# Mutating a minibinder against a BAH domain-containing protein

The target is a BAH domain-containing protein from Chenopodiaceae.

Target sequence: MVGRRATEKTEVQDDDNRGKSKKTKVLNETEERRTDEQHNYHSEDDQEFEEGDGAQPIGEVLRVSNDGVEKKKHFKAFEFDRNRFELEDTVLVAPEEGKVKPSVTIIKDIFQTEGGSLMVCTQRFYRPEEAKNKAGGTWESRDARELFYSYHLDEVPANAVMHKCMIHCVPLHKPLLDRRQHPGFIVRKFYDYVEQQVQNLTDKECKYVLPDQHLPKE

Starting minibinder sequence: MKLKLKRIFENKNFKKLTEEEQEKLIKEKLDLEGVKIEKEEGYYKLKDDKGNLYVYEKGVNIVYIYEEEE

Backbone model:
């Protein structure tokens, strides 16, 4: 009776906004009409293939913070779309509207709001073309892999984190890495986004900025 | 105008190829999709008939695949 599988419409009694894209399959039967409150929310849950892949924290709560507005639970890791991400991972974040390149960031904090949303605090790398120059003009880079390190922090939904990436910190006095042997981005400079100025990273700063796994071995 | 990142080709998928070979593969895919290459700072952009947008970031050998929302 395989035809039944092809008609999973049972979950759809929903017709909601996406009647057409059915898929995913939260194939948990049990339609217990729960009730109303979730009922109000029905349409969104059914259709969000994106929400069906929502990010989930991993592990126990590391700490709880309260910024005077709401309490937040902090975690060491989370999972999204079958990927595991942890604090200090370098990752690609979905681009803002109107842009086509992902943001490149370091995960500095992972926290869940009282409403249940999982958020990530990210420390942003700048692409040279994104870094404004106080004197005007464009910051120059000789290598398309280059990013600038910065202290710019942002908060994004955890489900905007898409993939891990490789970043190598290579001080300016060292030769550039062969990208076939060491694929990934390269960081050699720091961008002060407040003063809109760039300065070189020293060997010590490179070790401190990316301490664990992305250091080239010499 | 809303784009949703759908998939990323990992750098390792192209690691054994020379830059010329990698660009050749991307251009062959572009020809198959009938999409004109638009040059932008350090990347190639192409769009297929289904609304998928492929972005090749040449410097890091990463291909991003976006799904366009209505």
């Amino acid at each position: 009776m395989v035809g039944r599988r092809a008609t999973e419409k049972t979950e759809v009694q929903d017709d909601d906004n996406r009647g057409k894209s059915k898929k995913t399959k939260v194939l948990n039967e049990t339609e217990e009409r729960r009730t109303d409150e979730q009922h109000n929310y029905h349409s969104e849950d059914d259709q969000e293939f994106e929400e069906g892949d929502g990010a989930q924290p991993i592990g126990e709560v590391l700490r709880v913070s309260n910024d005077g507005v709401e309490k937040k639970k902090h975690f060491k890791a989370f999972e999204f779309d079958r990927n595991r991400f942890e604090l200090e991972d370098t990752v690609l974040v979905a681009p803002e509207e109107g842009k086509v390149k992902p943001s490149v960031t370091i995960i500095k904090d992972i926290f869940q709001t009282e409403g249940g949303s999982l958020m990530v605090c990210t420390q942003r790398f700048y692409r040279p073309e994104e870094a404004k120059n106080k004197a005007g003009g464009t910051w120059e880079s000789r290598d398309a892999r280059e990013l600038f390190y910065s202290y710019h922090l942002d908060e994004v939904p955890a489900n905007a984190v898409m993939h891990k990436c490789m970043i190598h910190c290579v001080p300016l006095h060292k030769p550039l890495l062969d990208r076939r042997q060491h694929p990934g981005f390269i960081v050699r400079k720091f961008y002060d986004y407040v003063e809109q100025q760039v300065q070189n990273l020293t060997d010590k700063e490179c070790k401190y900025v990316l301490p664990d796994q992305h250091l080239p071995k010499e | 105008m809303k784009l949703k990142l759908k998939r990323i080709f990992e750098n390792k998928n192209f690691k054994k190829l020379t830059e010329e070979e990698q660009e050749k593969l991307i251009k062959e895919k572009l020809d198959l999709e009938g999409v004109k290459i638009e040059k932008e700072e350090g990347y190639y952009k192409l769009k297929d008939d289904k609304g998928n947008l492929y972005v090749y970031e040449k410097g890091v050998n990463i291909v991003y695949i976006y799904e366009e929302e209505e």

All structures and effects on binding described here are computed, not measured.

## 1. E57Q

The mutation E57Q, in the binder's third strand, is predicted to diminish binding. Glu57 lies against target Lys101 and forms a salt bridge with target Arg127. Glutamine keeps the size but removes the charge, which probably costs that pairing, although the variant cannot be placed reliably on the target. The starting design is kept.

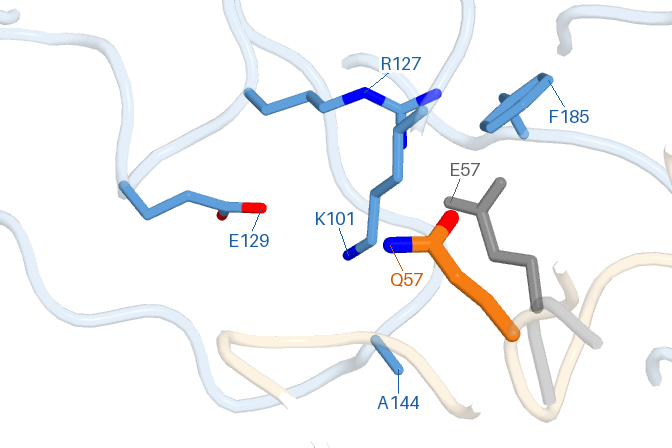
E57Q on the earlier pose near target Lys101 and Arg127, with the old side chain gray, the new one orange and target residues blue. The close-ups each come from a single predicted structure, whose polar contacts are dashed; some don't hold up in repeat predictions, and the text doesn't count them.

## 2. G42D

With G42D, computed binding goes up, making this the best design so far. The loop glycine has no consistent partner, while aspartate grazes target Lys101 and Ala144 in a different binding pose. A negative charge near lysine may help, but such light contact does not fully explain the gain.

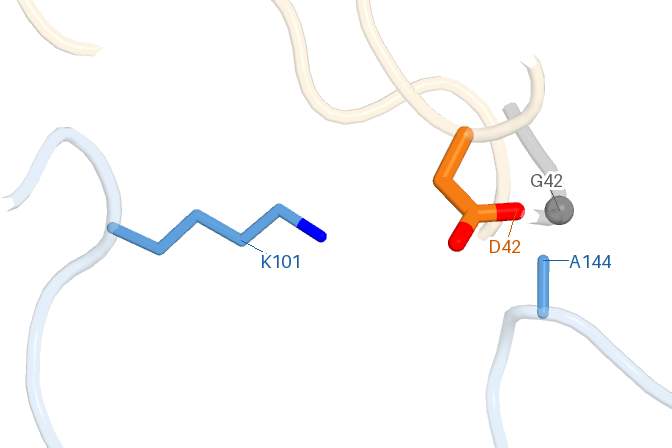
G42D beside target Lys101 and Ala144.

## 3. K6P and N61Y

Together, K6P and N61Y make the modelled interaction much weaker and are discarded. Binder Lys6, in the first strand, shares a backbone hydrogen bond with target Phe49, whereas Asn61, in the fourth, has no lasting contact. No dependable pose emerges. Proline lacks an amide hydrogen and distorts strands, so it is the likelier culprit, though the tyrosine may contribute.

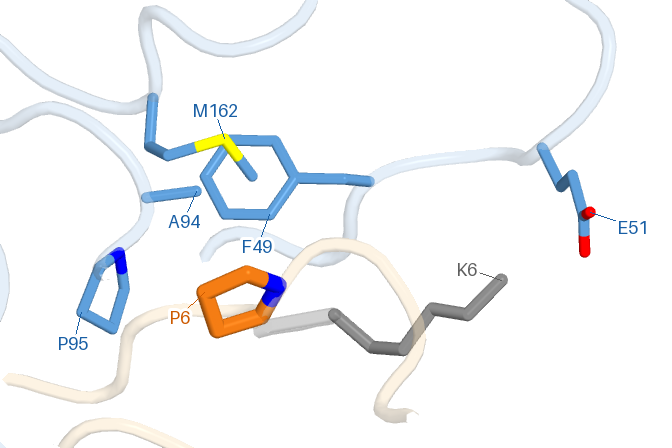
K6P on the earlier pose, near target Phe49, Glu51 and Met162.

## 4. K16I

The loop mutation K16I underperforms in silico and is dropped. Both lysine and isoleucine only brush target Arg180, but the pose shifts and binder Arg7 loses its salt bridge to target Asp46. The cost may therefore be indirect.

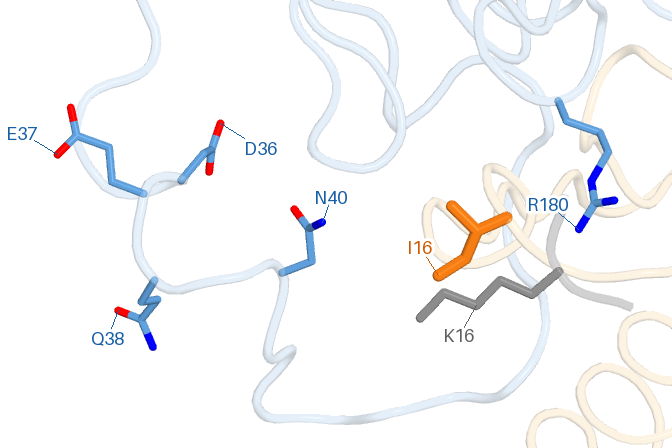
K16I with target Asp36, Glu37 and Arg180.

## 5. R7L and E57F

Computed binding falls sharply with R7L and E57F, so neither is kept. Binder Arg7 pairs with target Asp46 and rests on Glu48, while binder Glu57 pairs with target Arg127 and rests on Lys101 and Phe185. Hydrophobic replacements can form neither salt bridge. That is a plausible cause, but the new pose is uncertain and the effects cannot be separated.

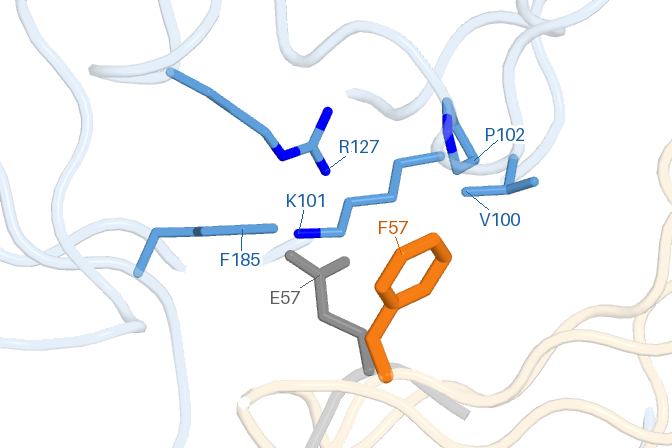
E57F on the earlier pose, among target Lys101, Arg127 and Phe185.

## 6. R7L and G59N

Combining R7L with G59N is expected to hurt greatly, and the design is set aside. Leucine again removes the charge that pairs with target Asp46. Binder Gly59 sits in a loop that skims target Arg145 and Arg179, where asparagine might crowd the surface or alter the turn. Without a trustworthy pose, either mutation could be responsible.

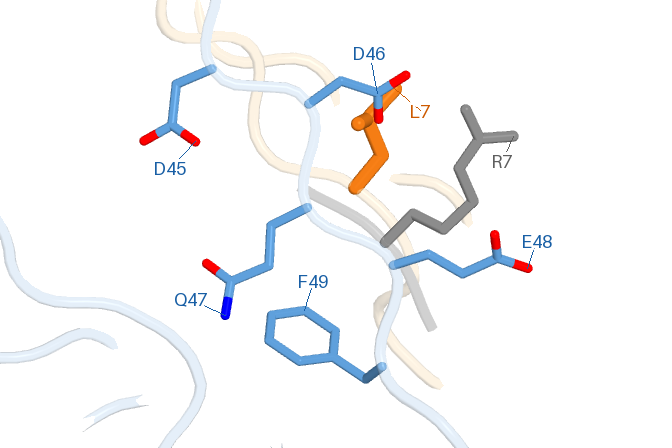
R7L on the earlier pose, alongside target Asp45 through Phe49.

## 7. Y43V and E57W

The design carrying Y43V and E57W underperforms badly in silico and goes no further. Binder Tyr43, in the second strand, lies against target Val100 and Lys101, and valine has less reach. Tryptophan puts a bulky neutral ring in place of the acid facing target Arg127. The pose is unresolved, but the result fits a need for charge at binder position 57.

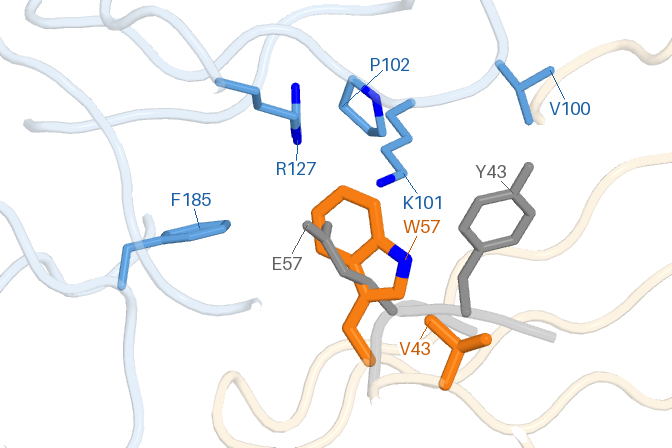
Y43V and E57W near target Val100, Lys101 and Arg127.

## 8. Y43E

Y43E leaves computed binding about the same, so tyrosine stays. Glutamate trades packing against target Val100 and Lys101 for a salt bridge to Lys101. As the pose shifts, binder Leu5, Ile8 and Lys15 gain contacts with target Pro102, Leu92 and Pro183, respectively, while binder Val55, Glu57 and Tyr66 lose theirs with target Val100, Phe185 and Pro95. The gains and losses appear to cancel.

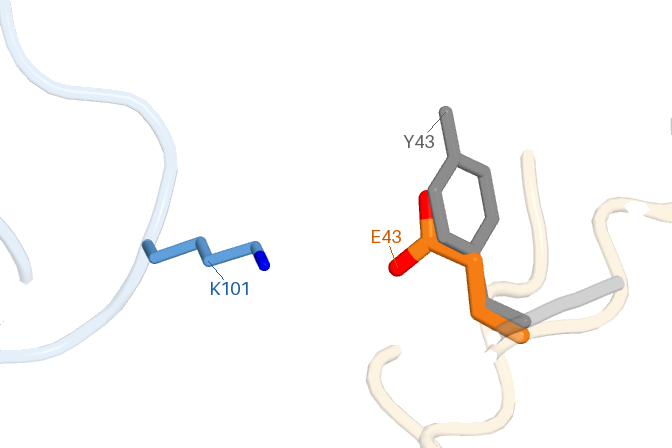
Y43E and target Lys101, with the old binder overlaid on the new pose.

## 9. K12S and K16H

The modelled interaction gets weaker with the loop mutations K12S and K16H, and both lysines are retained. Binder Lys12 leans on target Ser43, and binder Lys16 just reaches target Arg180. Lost packing or reduced positive charge near an acidic stretch of the target could matter, but the variant's placement is too uncertain to tell.

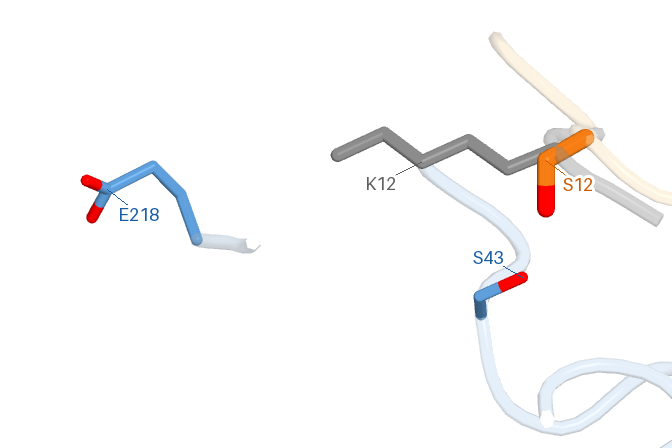
K12S on the earlier pose, with target Ser43 and Glu218.

## 10. E10Y and K15I

E10Y with K15I is predicted to diminish binding severely and is not adopted. Binder Glu10 makes a backbone hydrogen bond with target Asp45, despite their like charges, and binder Lys15 makes one with target Arg180. Removing the repulsion might seem useful, yet no reliable pose results. Backbone bonds can survive a side-chain change, so these contacts leave the loss unexplained.

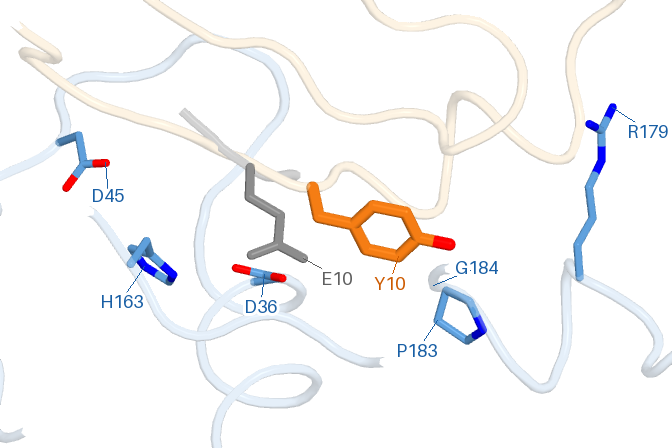
E10Y near target Asp45, His163 and Arg179.

## 11. G59A and N61D

G59A and N61D are predicted to boost binding, and they join G42D in the best design so far. Where glycine only skims the surface, binder Ala59 nestles against target Ala144 and Arg145 and makes a backbone hydrogen bond to Arg179. Binder Asp61 turns an idle position into a salt bridge with that same arginine.

In the shifted pose, binder Leu5 reaches target Pro102, while binder Arg7 loses its bridge to target Asp46. A small methyl group and an acid both seem suited to this basic patch, though neither is tested alone.

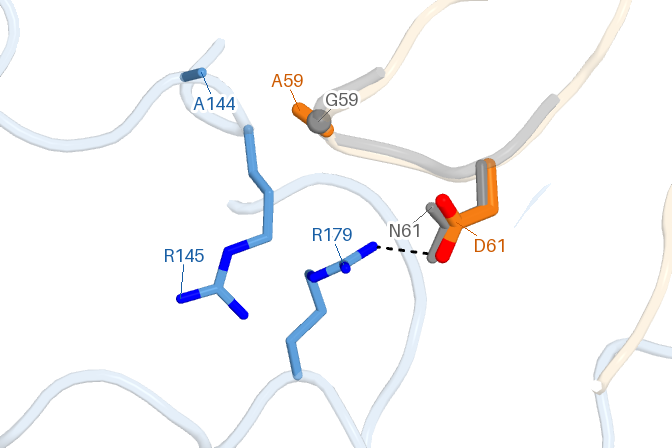
G59A and N61D with target Ala144, Arg145 and Arg179, the old binder overlaid on the new pose.

## 12. E10R

Computed binding goes down with E10R, so glutamate remains. Binder Glu10 now makes only glancing contact with target Gly19, Lys22 and His163, and arginine does no more with Pro183 and Gly184. The cost probably lies in the accompanying shift: binder Leu5 leaves target Pro95 and Pro102, and binder Asp61 loses its bridge to target Arg179.

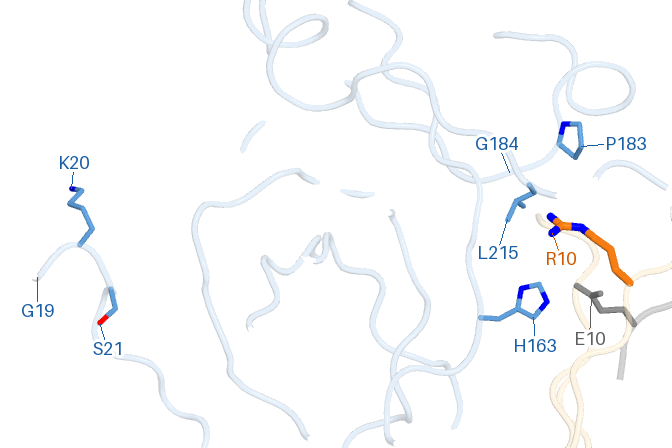
E10R with target His163, Pro183 and Gly184.

## 13. L5E and I8M

The first-strand mutations L5E and I8M are expected to hurt and are left behind. Binder Leu5 sits against target Pro95, Pro102 and Met162, and binder Ile8 against target His163. Neither replacement holds a contact. In the shifted pose, binder Leu3 takes over at target Met162, and binder Lys15 approaches the like charge of target Arg179. Glutamate likely suits the nonpolar patch poorly, though methionine may share the blame.

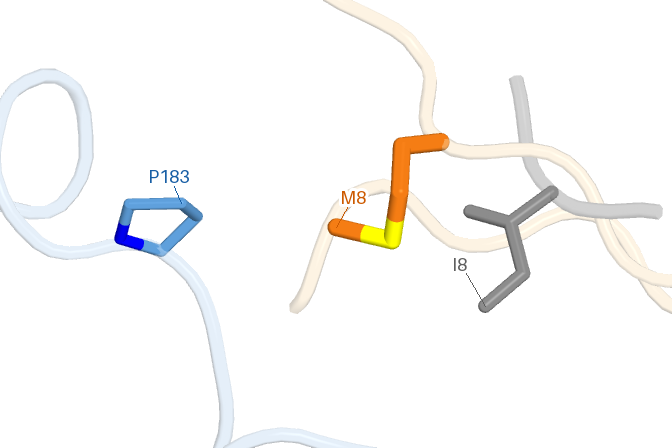
I8M and target Pro183, with the old binder overlaid on the new pose.

## 14. V55S

V55S makes the modelled interaction far weaker, and valine is kept. Binder Val55, in the third strand, touches target Val100 only lightly, which hardly explains so large a loss, and the variant has no well-defined pose. Serine is smaller, more polar and less inclined to form strands, so it may unsettle the binder's sheet.

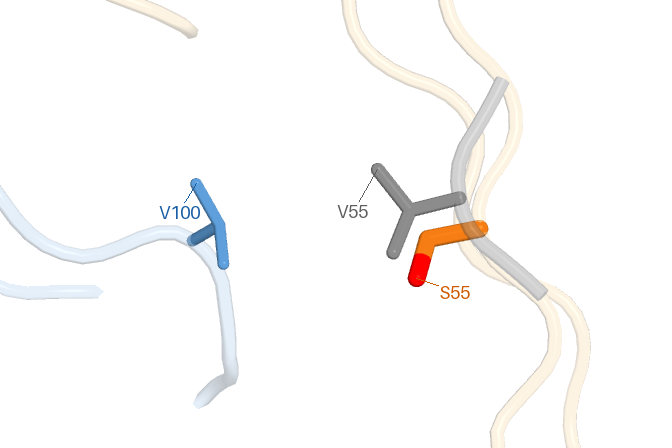
V55S beside target Val100.

## 15. I8Y and Y44W

The design with I8Y and Y44W outperforms in silico and becomes the best design so far. Isoleucine rests only on target His163, whereas binder Tyr8 spreads across target Phe49, Met162 and His163 and hydrogen-bonds to the Met162 backbone. Binder position 44, in the second strand, has no persistent contact before or after.

The pose also shifts. Binder Lys29 pairs with target Asp46, and binder Glu41 and Leu53 meet target Ala144 and Val100. Meanwhile, binder Leu5 leaves target Pro95 and Pro102, and binder Glu57 leaves target Lys101. The contacts suggest a role for the ring and hydroxyl of Tyr8, but Trp44 could act indirectly.

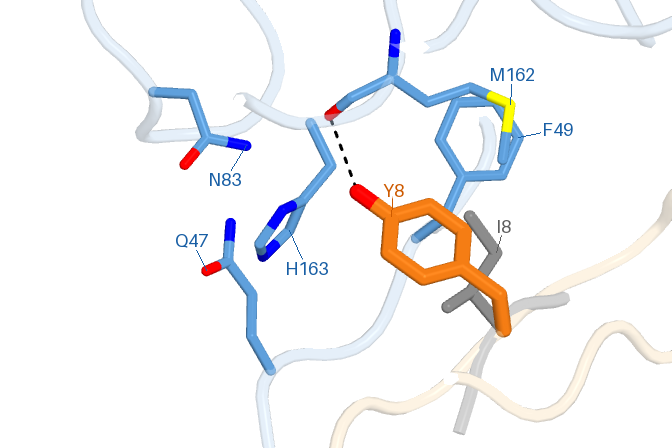
I8Y among target Phe49, Met162 and His163, with the old binder overlaid on the new pose.

## 16. R7Q and A59P

R7Q and A59P send computed binding steeply down and are rejected. Binder position 7 loses a faint contact with target Phe49. Binder Ala59 rests on target Arg145 and Phe185 and shares a backbone hydrogen bond with Gly184. Proline, which cannot donate such a bond, instead meets target Ala144 and Arg145 and bonds to Arg179.

Although binder Tyr43 gains contact with target Val100, binder Tyr8 loses its hold on target Met162, and binder Phe9 leaves target Asp46. The pair appears to pull the first strand out of position.

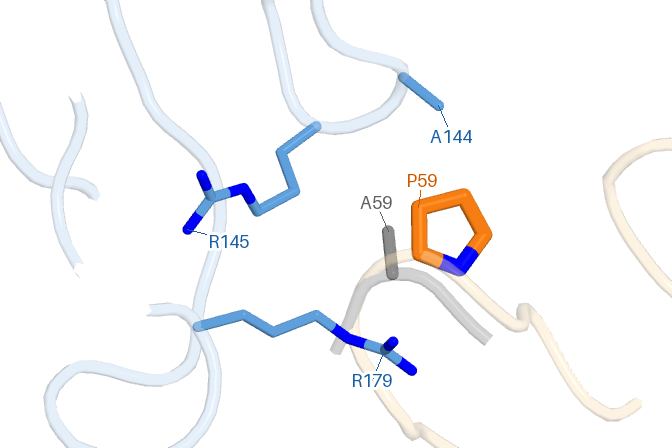
A59P with target Ala144, Arg145 and Arg179, the old binder overlaid on the new pose.

## 17. E41Q and E57Q

Introducing E41Q and E57Q is expected to hurt considerably, so both acids stay. Binder Glu41, in a loop, lies on target Ala144, while binder Glu57 bridges to target Arg127 and touches Phe185. The variant cannot be positioned with confidence. Since E57Q alone is unfavorable in the first design, the missing salt bridge probably accounts for part of the loss.

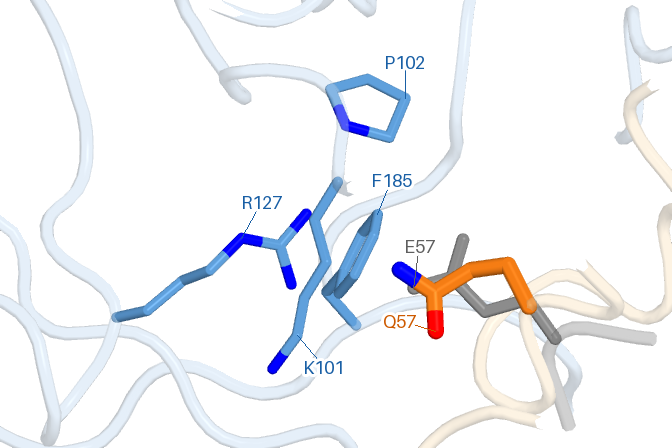
E57Q near target Lys101, Arg127 and Phe185.

## 18. F9W and K15V

The modelled interaction gets stronger with F9W and K15V, and both are kept. Binder Phe9 lies against target Asp46. Tryptophan preserves that contact and adds packing and a hydrogen bond with target Glu44, plausibly through its ring NH. In the following loop, valine trades the lysine's contacts with target Arg180 and Pro183 for Arg179 and Arg180, removing a positive charge beside them.

Binder Lys12 also gains packing and a backbone hydrogen bond with target Ser43, although binder Glu10 nears the like charge of target Asp45. Either mutation could supply the benefit.

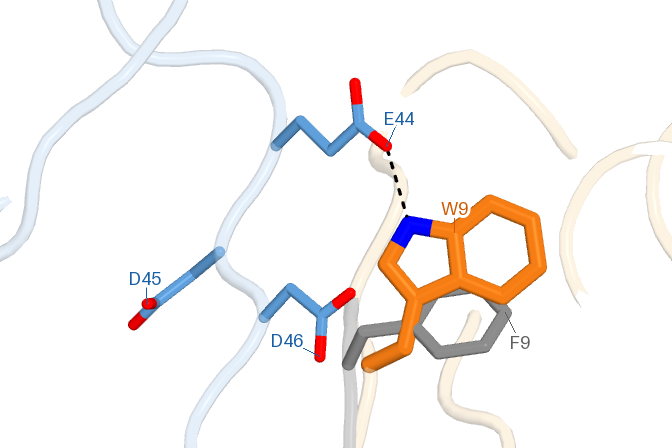
F9W beside target Glu44, Asp45 and Asp46, with the old binder overlaid on the new pose.

## The best design and what the predictions favor

Design 18 is the best overall and far outperforms the starting design in silico. It carries I8Y, F9W, K15V, G42D, Y44W, G59A and N61D.

Final sequence: MKLKLKRYWENKNFVKLTEEEQEKLIKEKLDLEGVKIEKEEDYWKLKDDKGNLYVYEKAVDIVYIYEEEE

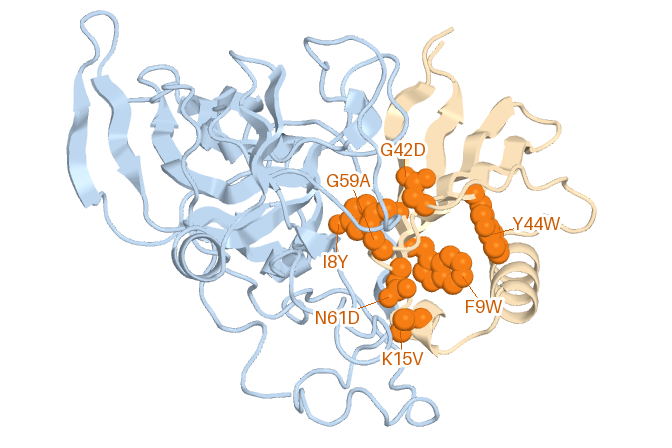
The final complex, with the target pale blue, the binder pale orange and the mutated side chains as orange spheres.

The predictions favor a first strand and loop that pair with the target's acidic segment, through backbone bonds from binder positions 6, 8, 10 and 12 to target Phe49, Gln47, Asp45 and Ser43. Positive side chains at binder positions 4, 7 and 29 complement target Glu51, Asp46 and Glu44. Binder position 5 suits a nonpolar residue near target Met162, and positions 8 and 9 suit aromatic rings that can also hydrogen-bond.

Toward the target's basic surface, the predictions favor acids: binder Glu57 for target Arg127 and binder Asp42 for target Lys101. Binder Ala59 and Val60 fit compactly against target Phe185, and an uncharged Val15 lies beside target Arg179 and Arg180. Binder Leu53, Val55, Tyr64 and Tyr66 cover the nonpolar patch around target Val100 and Pro102. Binder position 43 accepts tyrosine or glutamate. The value of binder Trp44 and Asp61 is less certain, since neither is tested alone or features in the final interface.

The clearest things to avoid, judging by single mutations, are neutralizing Glu57 and placing serine at 55, arginine at 10 or isoleucine at 16. Paired mutations also caution against proline at binder positions 6 and 59, an acid at 5 and loss of the positive charge at 7.